Mutating a helical minibinder against a universal stress protein

The starting design is an 85-residue minibinder that lays two helices against a universal stress protein from Ferrimicrobium sp. All structures and binding outcomes here are computed, and none comes from an experiment.

Target sequence: MRQGNKIGDPNMETSSFDKNGVVLVGYDGSEYAQEALDYAAQEAKLRGASVAIAIAWEIGGYDFGVTAGTLKTLSHAAEAILETGAAFMRDKYPDVAFQTHLLEGEPAYALIELAKEADMVVVGARGRGGFSALLLGSVSDQLIHHAEVPVLVVRH

Starting design: NREREKLLKKYKELIKRLRKLREKESELVERLRKILKQNGPDDKEYVKLLRELTKELKEVLKEAKKVKKKIMKIFRKIIKEERRR

Predicted starting complex, target first:
């Protein structure tokens, strides 16, 4: 990945990589993102495709005095959140291949770029605890306007 | 002299605020590290806490950036006042 995705070894022992197609899902661990992931997994199963689970976080824009330890901890938290999505896939959809992606940058932009390599992108309509006031009009709106693949917005 | 003292007072206040933000950062980092070591990914409360602490830490870091910008701006004004003397 040109975006510096460092999330590593996806657990793919139950997957098949001779499939053609990827359903991308934006995932932040919220209930809305869990529903989006569930829907993405169902869609991937029907298509014989795999699921790409992605979370975006910004590494840049923090000032001096931010330690390498702080940035590492933020990265580990994002990876832990992604792992909850991976655990969900292994438990409920053991026959669907998946990968996890830790993306660097602004969430909408990062998802739009990765979506170019996918057949579609799935996102929740709102994040309850995160950017709820912005999420409805920010990430999903930017995806609808700028993504080059079908966008599915999962409502609660 | 009055302007210089006013600028120095504000500079010191901003430095103190930045120090408090760094203390909060350290507290949040330690809480996150403890949670991550517990390895309890099956609990919805675990994920919720990770999301909440991560959000709070990001907000602290963003505020610290804003405070640093103000400090640099005041520092430049202090330098200009020193040159006028």
């Amino acid at each position: 990945m040109r975006q510096g995705n460092k999330i590593g070894d996806p657990n793919m022992e139950t997957s098949s990589f001779d499939k053609n197609g990827v359903v991308l899902v934006g995932y932040d661990g919220s209930e809305y993102a869990q529903e989006a992931l569930d829907y993405a997994a169902q869609e991937a199963k029907l298509r014989g495709a795999s699921v790409a689970i992605a979370i975006a976080w910004e590494i840049g824009g923090y000032d001096f005095g931010v330690t390498a330890g702080t940035l590492k901890t933020l990265s580990h938290a994002a990876e832990a959140i992604l792992e909850t999505g991976a655990a969900f896939m292994r438990d409920k959809y053991p026959d669907v291949a998946f990968q996890t992606h830790l993306l660097e940058g602004e969430p909408a932009y990062a998802l739009i770029e990765l979506a170019k390599e996918a057949d579609m992108v799935v996102v929740g309509a709102r994040g309850r605890g995160g950017f709820s006031a912005l999420l409805l009009g920010s990430v999903s709106d930017q995806l609808i306007h700028h993504a080059e693949v079908p966008v599915l917005v999962v409502r609660h | 002299n009055r302007e210089r003292e006013k600028l120095l007072k504000k500079y010191k206040e901003l430095i103190k605020r930045l120090r408090k933000l760094r203390e909060k950062e350290s507290e949040l980092v330690e809480r996150l590290r403890k949670i991550l070591k517990q390895n309890g990914p099956d609990d919805k409360e675990y994920v919720k806490l990770l999301r909440e602490l991560t959000k709070e830490l990001k907000e602290v870091l963003k505020e610290a950036k804003k405070v640093k910008k103000k400090i640099m701006k005041i520092f430049r004004k202090i330098i200009k006042e020193e040159r006028r003397r």

The binder's first helix runs along a target helix, with Glu25, Val29, Leu32, Arg33 and Leu36 covering target Thr70, Thr73, His76 and Ala77. From the second helix, Val47, Leu50, Leu57 and Leu61 meet that same target helix and nearby loops. Binder Arg51 forms a salt bridge with target Asp28, and binder Lys65 reaches the target loop around Gly61. Every change is made to the binder's best version so far, called the working design.

Mutant p.Lys69Arg alters a second-helix lysine that has no lasting contact with the target. Predicted affinity stays about the same. The arginine finds no steady partner either, and the starting sequence remains the working design.

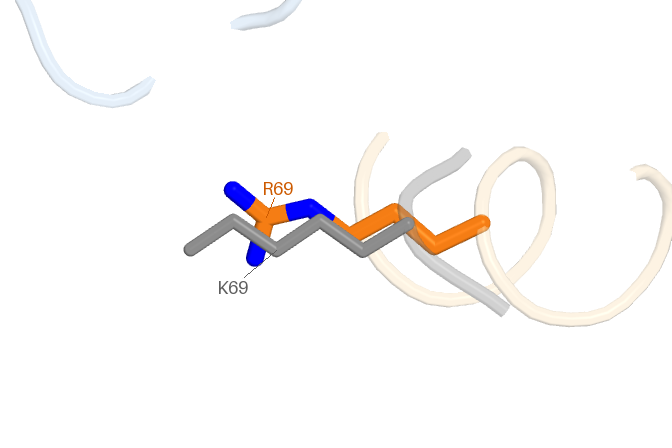
Close-up of p.Lys69Arg, with the old side chain gray and the new one orange; target residues, blue in other close-ups, are too distant to be drawn. The close-ups each come from a single predicted structure, whose polar contacts are dashed; the text follows the consensus of the predictions, so the two can differ.

In p.Lys65Arg, the original lysine hydrogen-bonds to the backbone of target Gly61 and rests against target Asp63. Binding is predicted to be essentially unchanged. Arginine keeps both interactions and also leans on target Gly61 and Tyr62, apparently for little gain, so lysine stays.

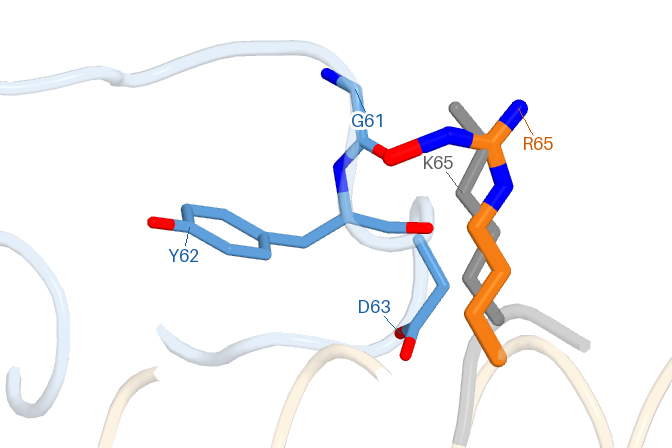
The p.Lys65Arg change beside target Gly61, Tyr62 and Asp63.

Mutant p.Arg22Val replaces a first-helix arginine that only grazes target Asp63 and Gly65. Predicted affinity falls sharply, and the binder can no longer be placed reliably on the target. Such light contacts do not explain so large a loss. Arginine's reach or charge may matter, or the β-branched valine may suit the helix poorly.

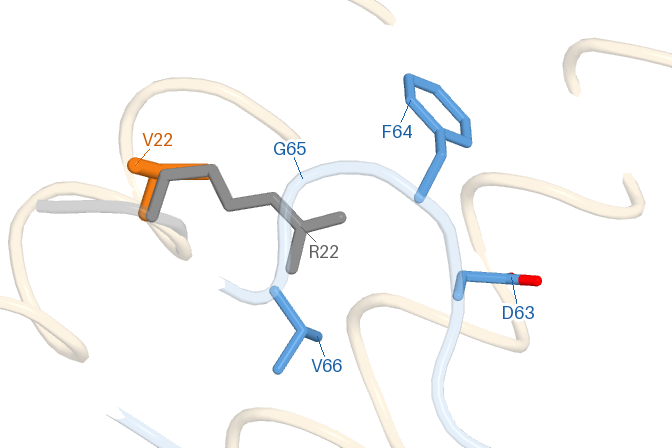
The p.Arg22Val mutant laid onto the earlier pose, near target Asp63, Phe64, Gly65 and Val66.

With p.Arg22Ile, the same arginine at the edge of the target loop becomes isoleucine. This mutant is expected to be a weaker binder, and its placement is also uncertain. Both replacements are uncharged, β-branched and shorter than arginine, so the possible causes remain entangled. The binder keeps Arg22.

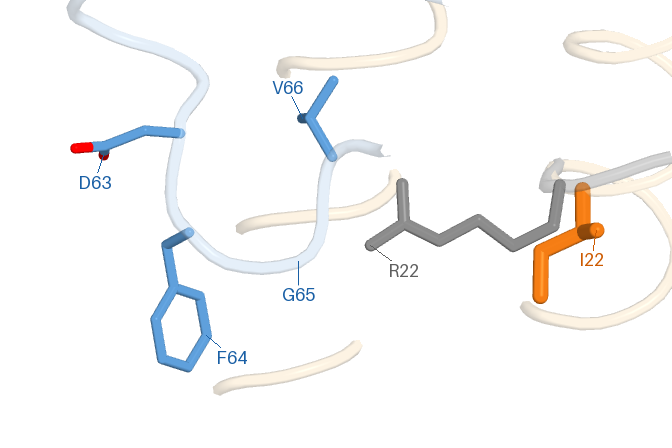
The p.Arg22Ile change with target residues Asp63 through Val66.

Mutant p.Leu61Lys changes a second-helix leucine nestled against target Tyr62, Val66 and Thr70. It is predicted to impair binding severely, and no dependable arrangement of the complex emerges. The likely cost is pressing a charge against a largely nonpolar patch, where it would have to shed water. Leucine is retained.

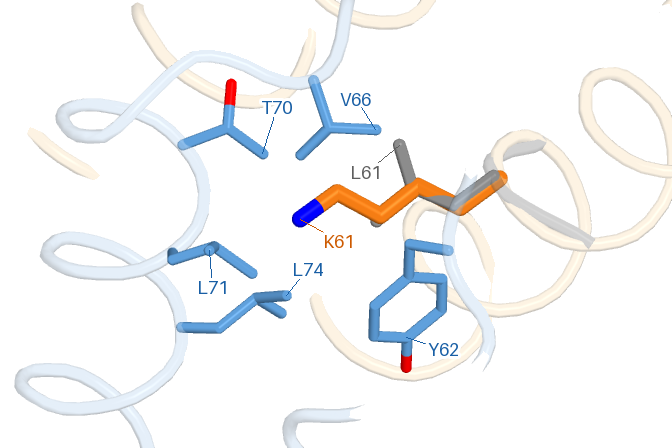
The p.Leu61Lys mutant overlaid on the earlier pose, among target Tyr62, Val66, Thr70, Leu71 and Leu74.

In p.Glu25Pro, the first-helix glutamate being replaced lies against target Thr70 and hydrogen-bonds to it. Predicted affinity drops steeply, leaving the binding geometry unresolved. Proline cannot make that side-chain bond and also lacks the backbone amide hydrogen a helix relies on, so it probably disturbs both contact and fold. The change is discarded.

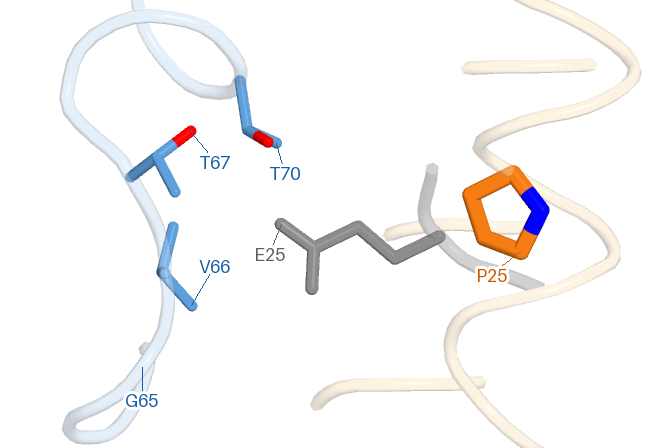
The p.Glu25Pro mutant set onto the earlier pose, beside target Gly65, Val66, Thr67 and Thr70.

Mutant p.Lys65His returns to the lysine that touches target Asp63 and bonds to the backbone of target Gly61. It is expected to bind about as well as the working design. Histidine loses the hydrogen bond and only brushes target Gly61, Tyr62 and Asp63, suggesting that the bond contributes little. The change is not adopted.

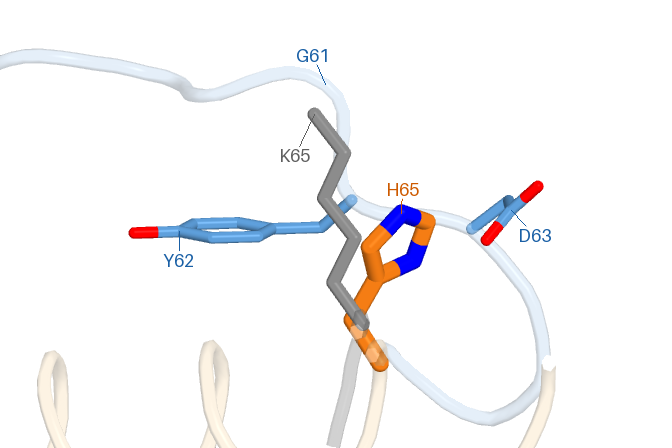
The p.Lys65His change next to target Gly61, Tyr62 and Asp63.

With p.Glu25Ile, a nonpolar side chain replaces the glutamate bonded to target Thr70. The change is predicted to impair binding. Isoleucine makes only glancing contact with that threonine and offers no side-chain hydrogen bond. Together with the proline result, this suggests a need for a polar, helix-friendly residue, and glutamate stays.

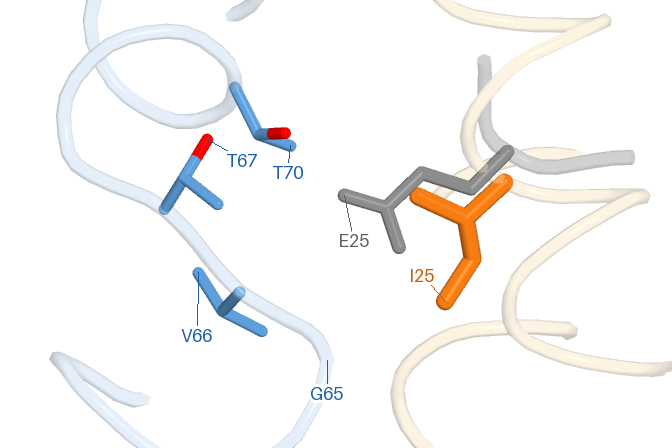
The p.Glu25Ile change near target Gly65, Val66, Thr67 and Thr70.

Mutant p.Leu50His alters the second-helix leucine that sits against target Ile81. A much weaker binder is expected, and the model settles on no trustworthy placement. The flat, polar histidine ring is probably a poor substitute in a contact between two aliphatic side chains. The working design keeps leucine.

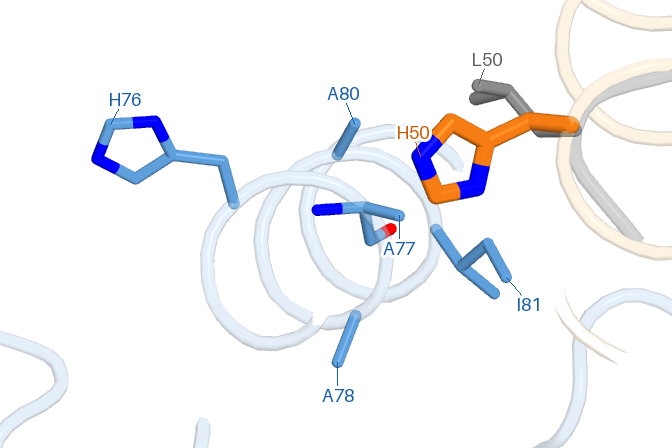
The p.Leu50His mutant laid onto the earlier pose, facing target His76, Ala77, Ala80 and Ile81.

In p.Leu61Glu, an acidic residue replaces the leucine touching target Tyr62, Val66 and Thr70. Predicted affinity falls a long way, with no reliable bound structure, and the change is dropped. Since both signs of charge fare badly here, the problem is more likely lost hydrophobic packing than repulsion from a particular target residue.

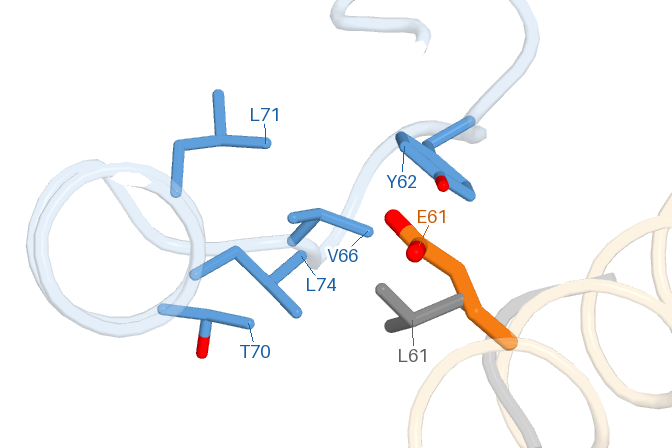
The p.Leu61Glu mutant overlaid on the earlier pose, with target Tyr62, Val66, Thr70 and Leu74.

Mutant p.Leu57Glu lies one helical turn earlier, where leucine contacts target Thr70 and Leu74. It is predicted to impair binding greatly, and how it would dock is unclear. Burying a carboxylate against the target's leucine is a plausible cause. The binder's Leu57 remains.

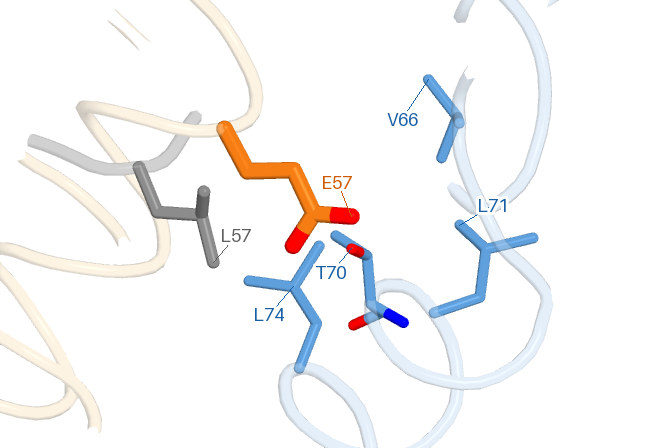
The p.Leu57Glu mutant placed on the earlier pose, near target Val66, Thr70, Leu71 and Leu74.

With p.Val29Thr, the change falls on a first-helix valine resting on target Thr70 and Thr73. Predicted affinity holds roughly level. Threonine, similar in shape, preserves both contacts and adds a hydrogen bond to target Thr70. That bond may only repay the cost of taking the hydroxyl out of water. Valine stays.

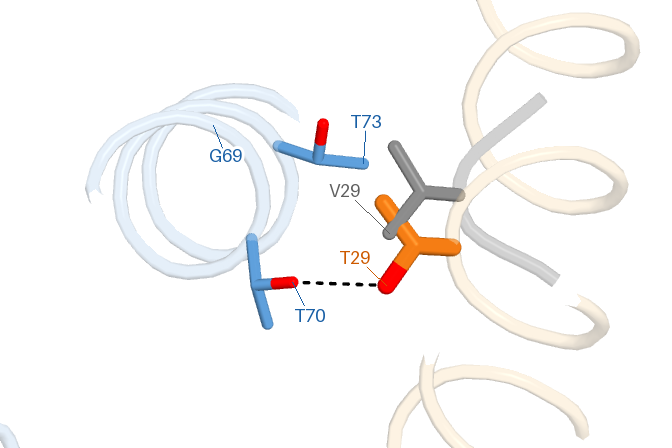
The p.Val29Thr change against target Gly69, Thr70 and Thr73.

Mutant p.Leu61Val puts a smaller nonpolar residue in place of the leucine that meets target Tyr62, Val66 and Thr70. It is expected to be a weaker binder and is set aside. Valine scarcely reaches target Val66 and Thr70 and loses target Tyr62. The penalty is milder than for either charge, suggesting that the position needs both nonpolar character and sufficient length.

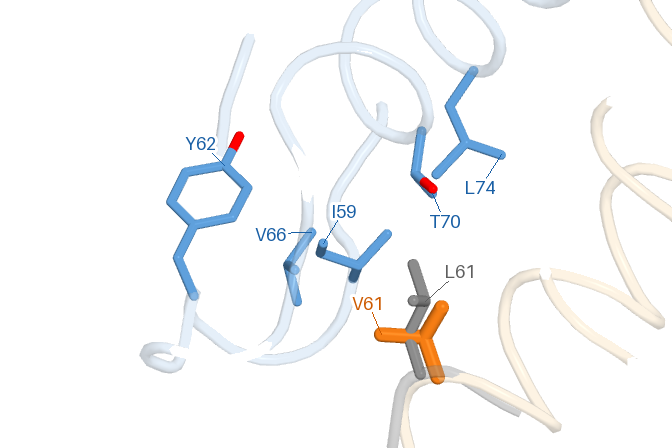
The p.Leu61Val change among target Ile59, Tyr62, Val66, Thr70 and Leu74.

In p.Asn39Phe, the original asparagine sits in the loop between the binder's helices, with no persistent target contact. Predicted affinity rises, and this mutant becomes the working design. The phenylalanine has no steady contact either, and binder Lys65 stops resting on target Asp63, so the contacts do not explain the gain. An effect on the binder's loop shape is possible.

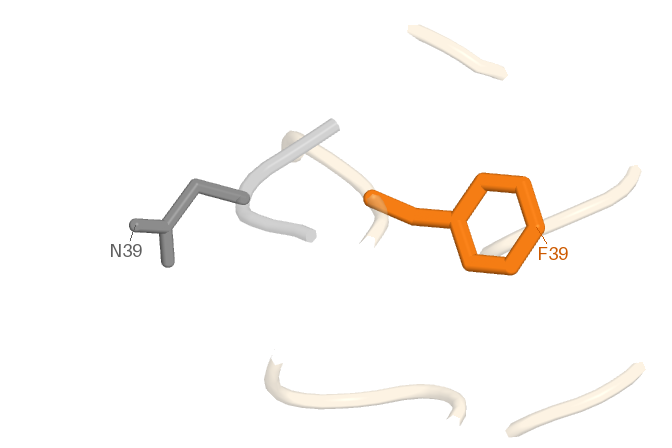
The p.Asn39Phe change, with no target residue near enough to be drawn.

Mutant p.Arg51His replaces a second-helix arginine that forms a salt bridge with target Asp28, hydrogen-bonds to its backbone and lies along target Asp28, Gly29 and Ser30. Predicted binding is much the same. Histidine loses the salt bridge but keeps the backbone bond and the glycine and serine contacts. Elsewhere, binder Pro41 gains contact with target Ala87, and binder Leu50 with target Ala80. The salt bridge may be dispensable, or these additions may offset its loss. Arginine is kept.

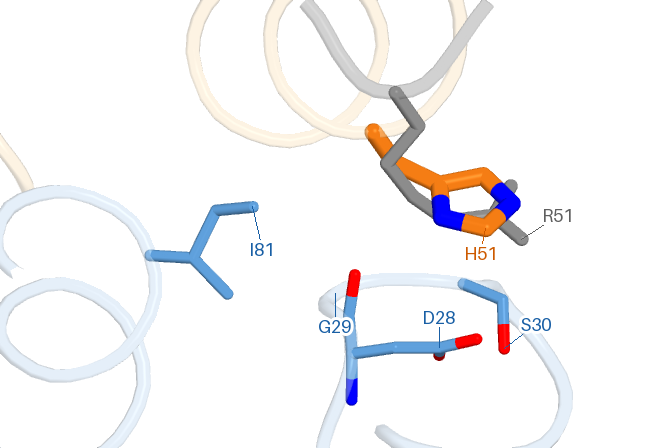
The p.Arg51His change with target Asp28, Gly29, Ser30 and Ile81.

With p.Lys68Ile, the affected residue is a second-helix lysine that leans on target Phe64 in the working design. No appreciable shift in affinity is predicted. Isoleucine touches target Asp63 instead, apparently an even trade at the rim of the interface, and is not carried forward.

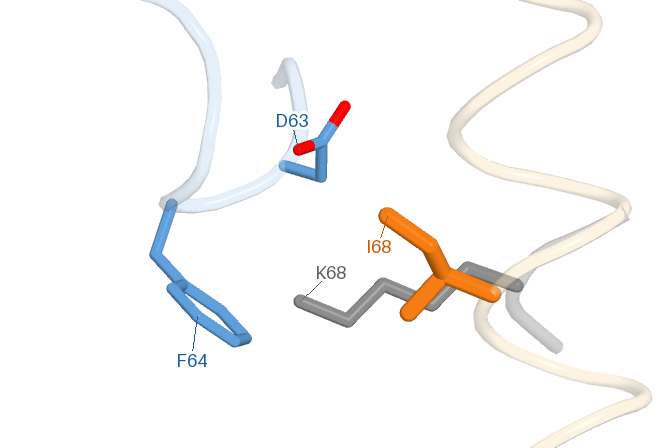
The p.Lys68Ile change beside target Asp63 and Phe64.

Mutant p.Lys58Leu changes a second-helix lysine that lies against target Trp57 in the working design. It is predicted to improve binding substantially and becomes the working design. Leucine contacts both Trp57 and Leu74 of the target, and probably suits this hydrophobic patch better than a side chain ending in a charge.

Other contacts shift too. Binder Arg22 gains a hydrogen bond to the backbone of target Phe64, and binder Arg51 reaches target Ile81. Binder Lys65 trades its bond to target Gly61 for a salt bridge with target Glu58. Binder Val47 and Leu61 lose touch with target Gly29 and Tyr62, respectively. Some of the gain may come from this resettling.

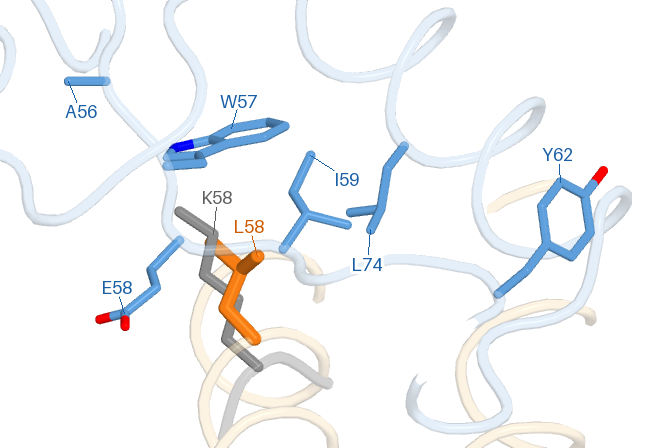
The p.Lys58Leu change among target Trp57, Glu58, Ile59, Tyr62 and Leu74.

The best design overall is p.Asn39Phe/p.Lys58Leu, which is expected to be a far stronger binder than the start. Its interface is modelled with confidence, and in it binder Phe39 now rests on target Ala80.

Final design: NREREKLLKKYKELIKRLRKLREKESELVERLRKILKQFGPDDKEYVKLLRELTKELLEVLKEAKKVKKKIMKIFRKIIKEERRR

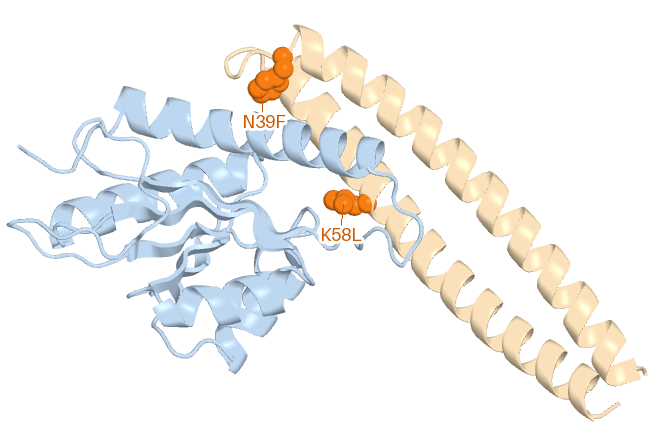
The whole final complex, with the target pale blue, the binder pale orange and the side chains changed by p.Asn39Phe/p.Lys58Leu as orange spheres.

For this target, the predictions favor a hydrophobic stripe along the binder's second helix. Leucines at 50, 57, 58 and 61 cover target Ala77, Ile81, Leu74, Trp57 and Thr70. The results argue against charge at binder positions 57, 58 and 61, histidine at 50, and shortening 61 to valine. In the binder's connecting loop, phenylalanine is preferred to asparagine at 39, though the reason is uncertain.

On the binder's first helix, the predictions favor a long, polar Arg22 reaching the target loop at Phe64, and Glu25 hydrogen-bonding to target Thr70. Nonpolar β-branched residues are best avoided at both, as is proline at 25. Binder position 29 accepts valine or threonine, and positions 51, 65, 68 and 69 tolerate the replacements tried. Extra contacts at 29 and 65 leave predicted affinity about level, while its largest rise comes from placing a leucine against target Trp57 and Leu74.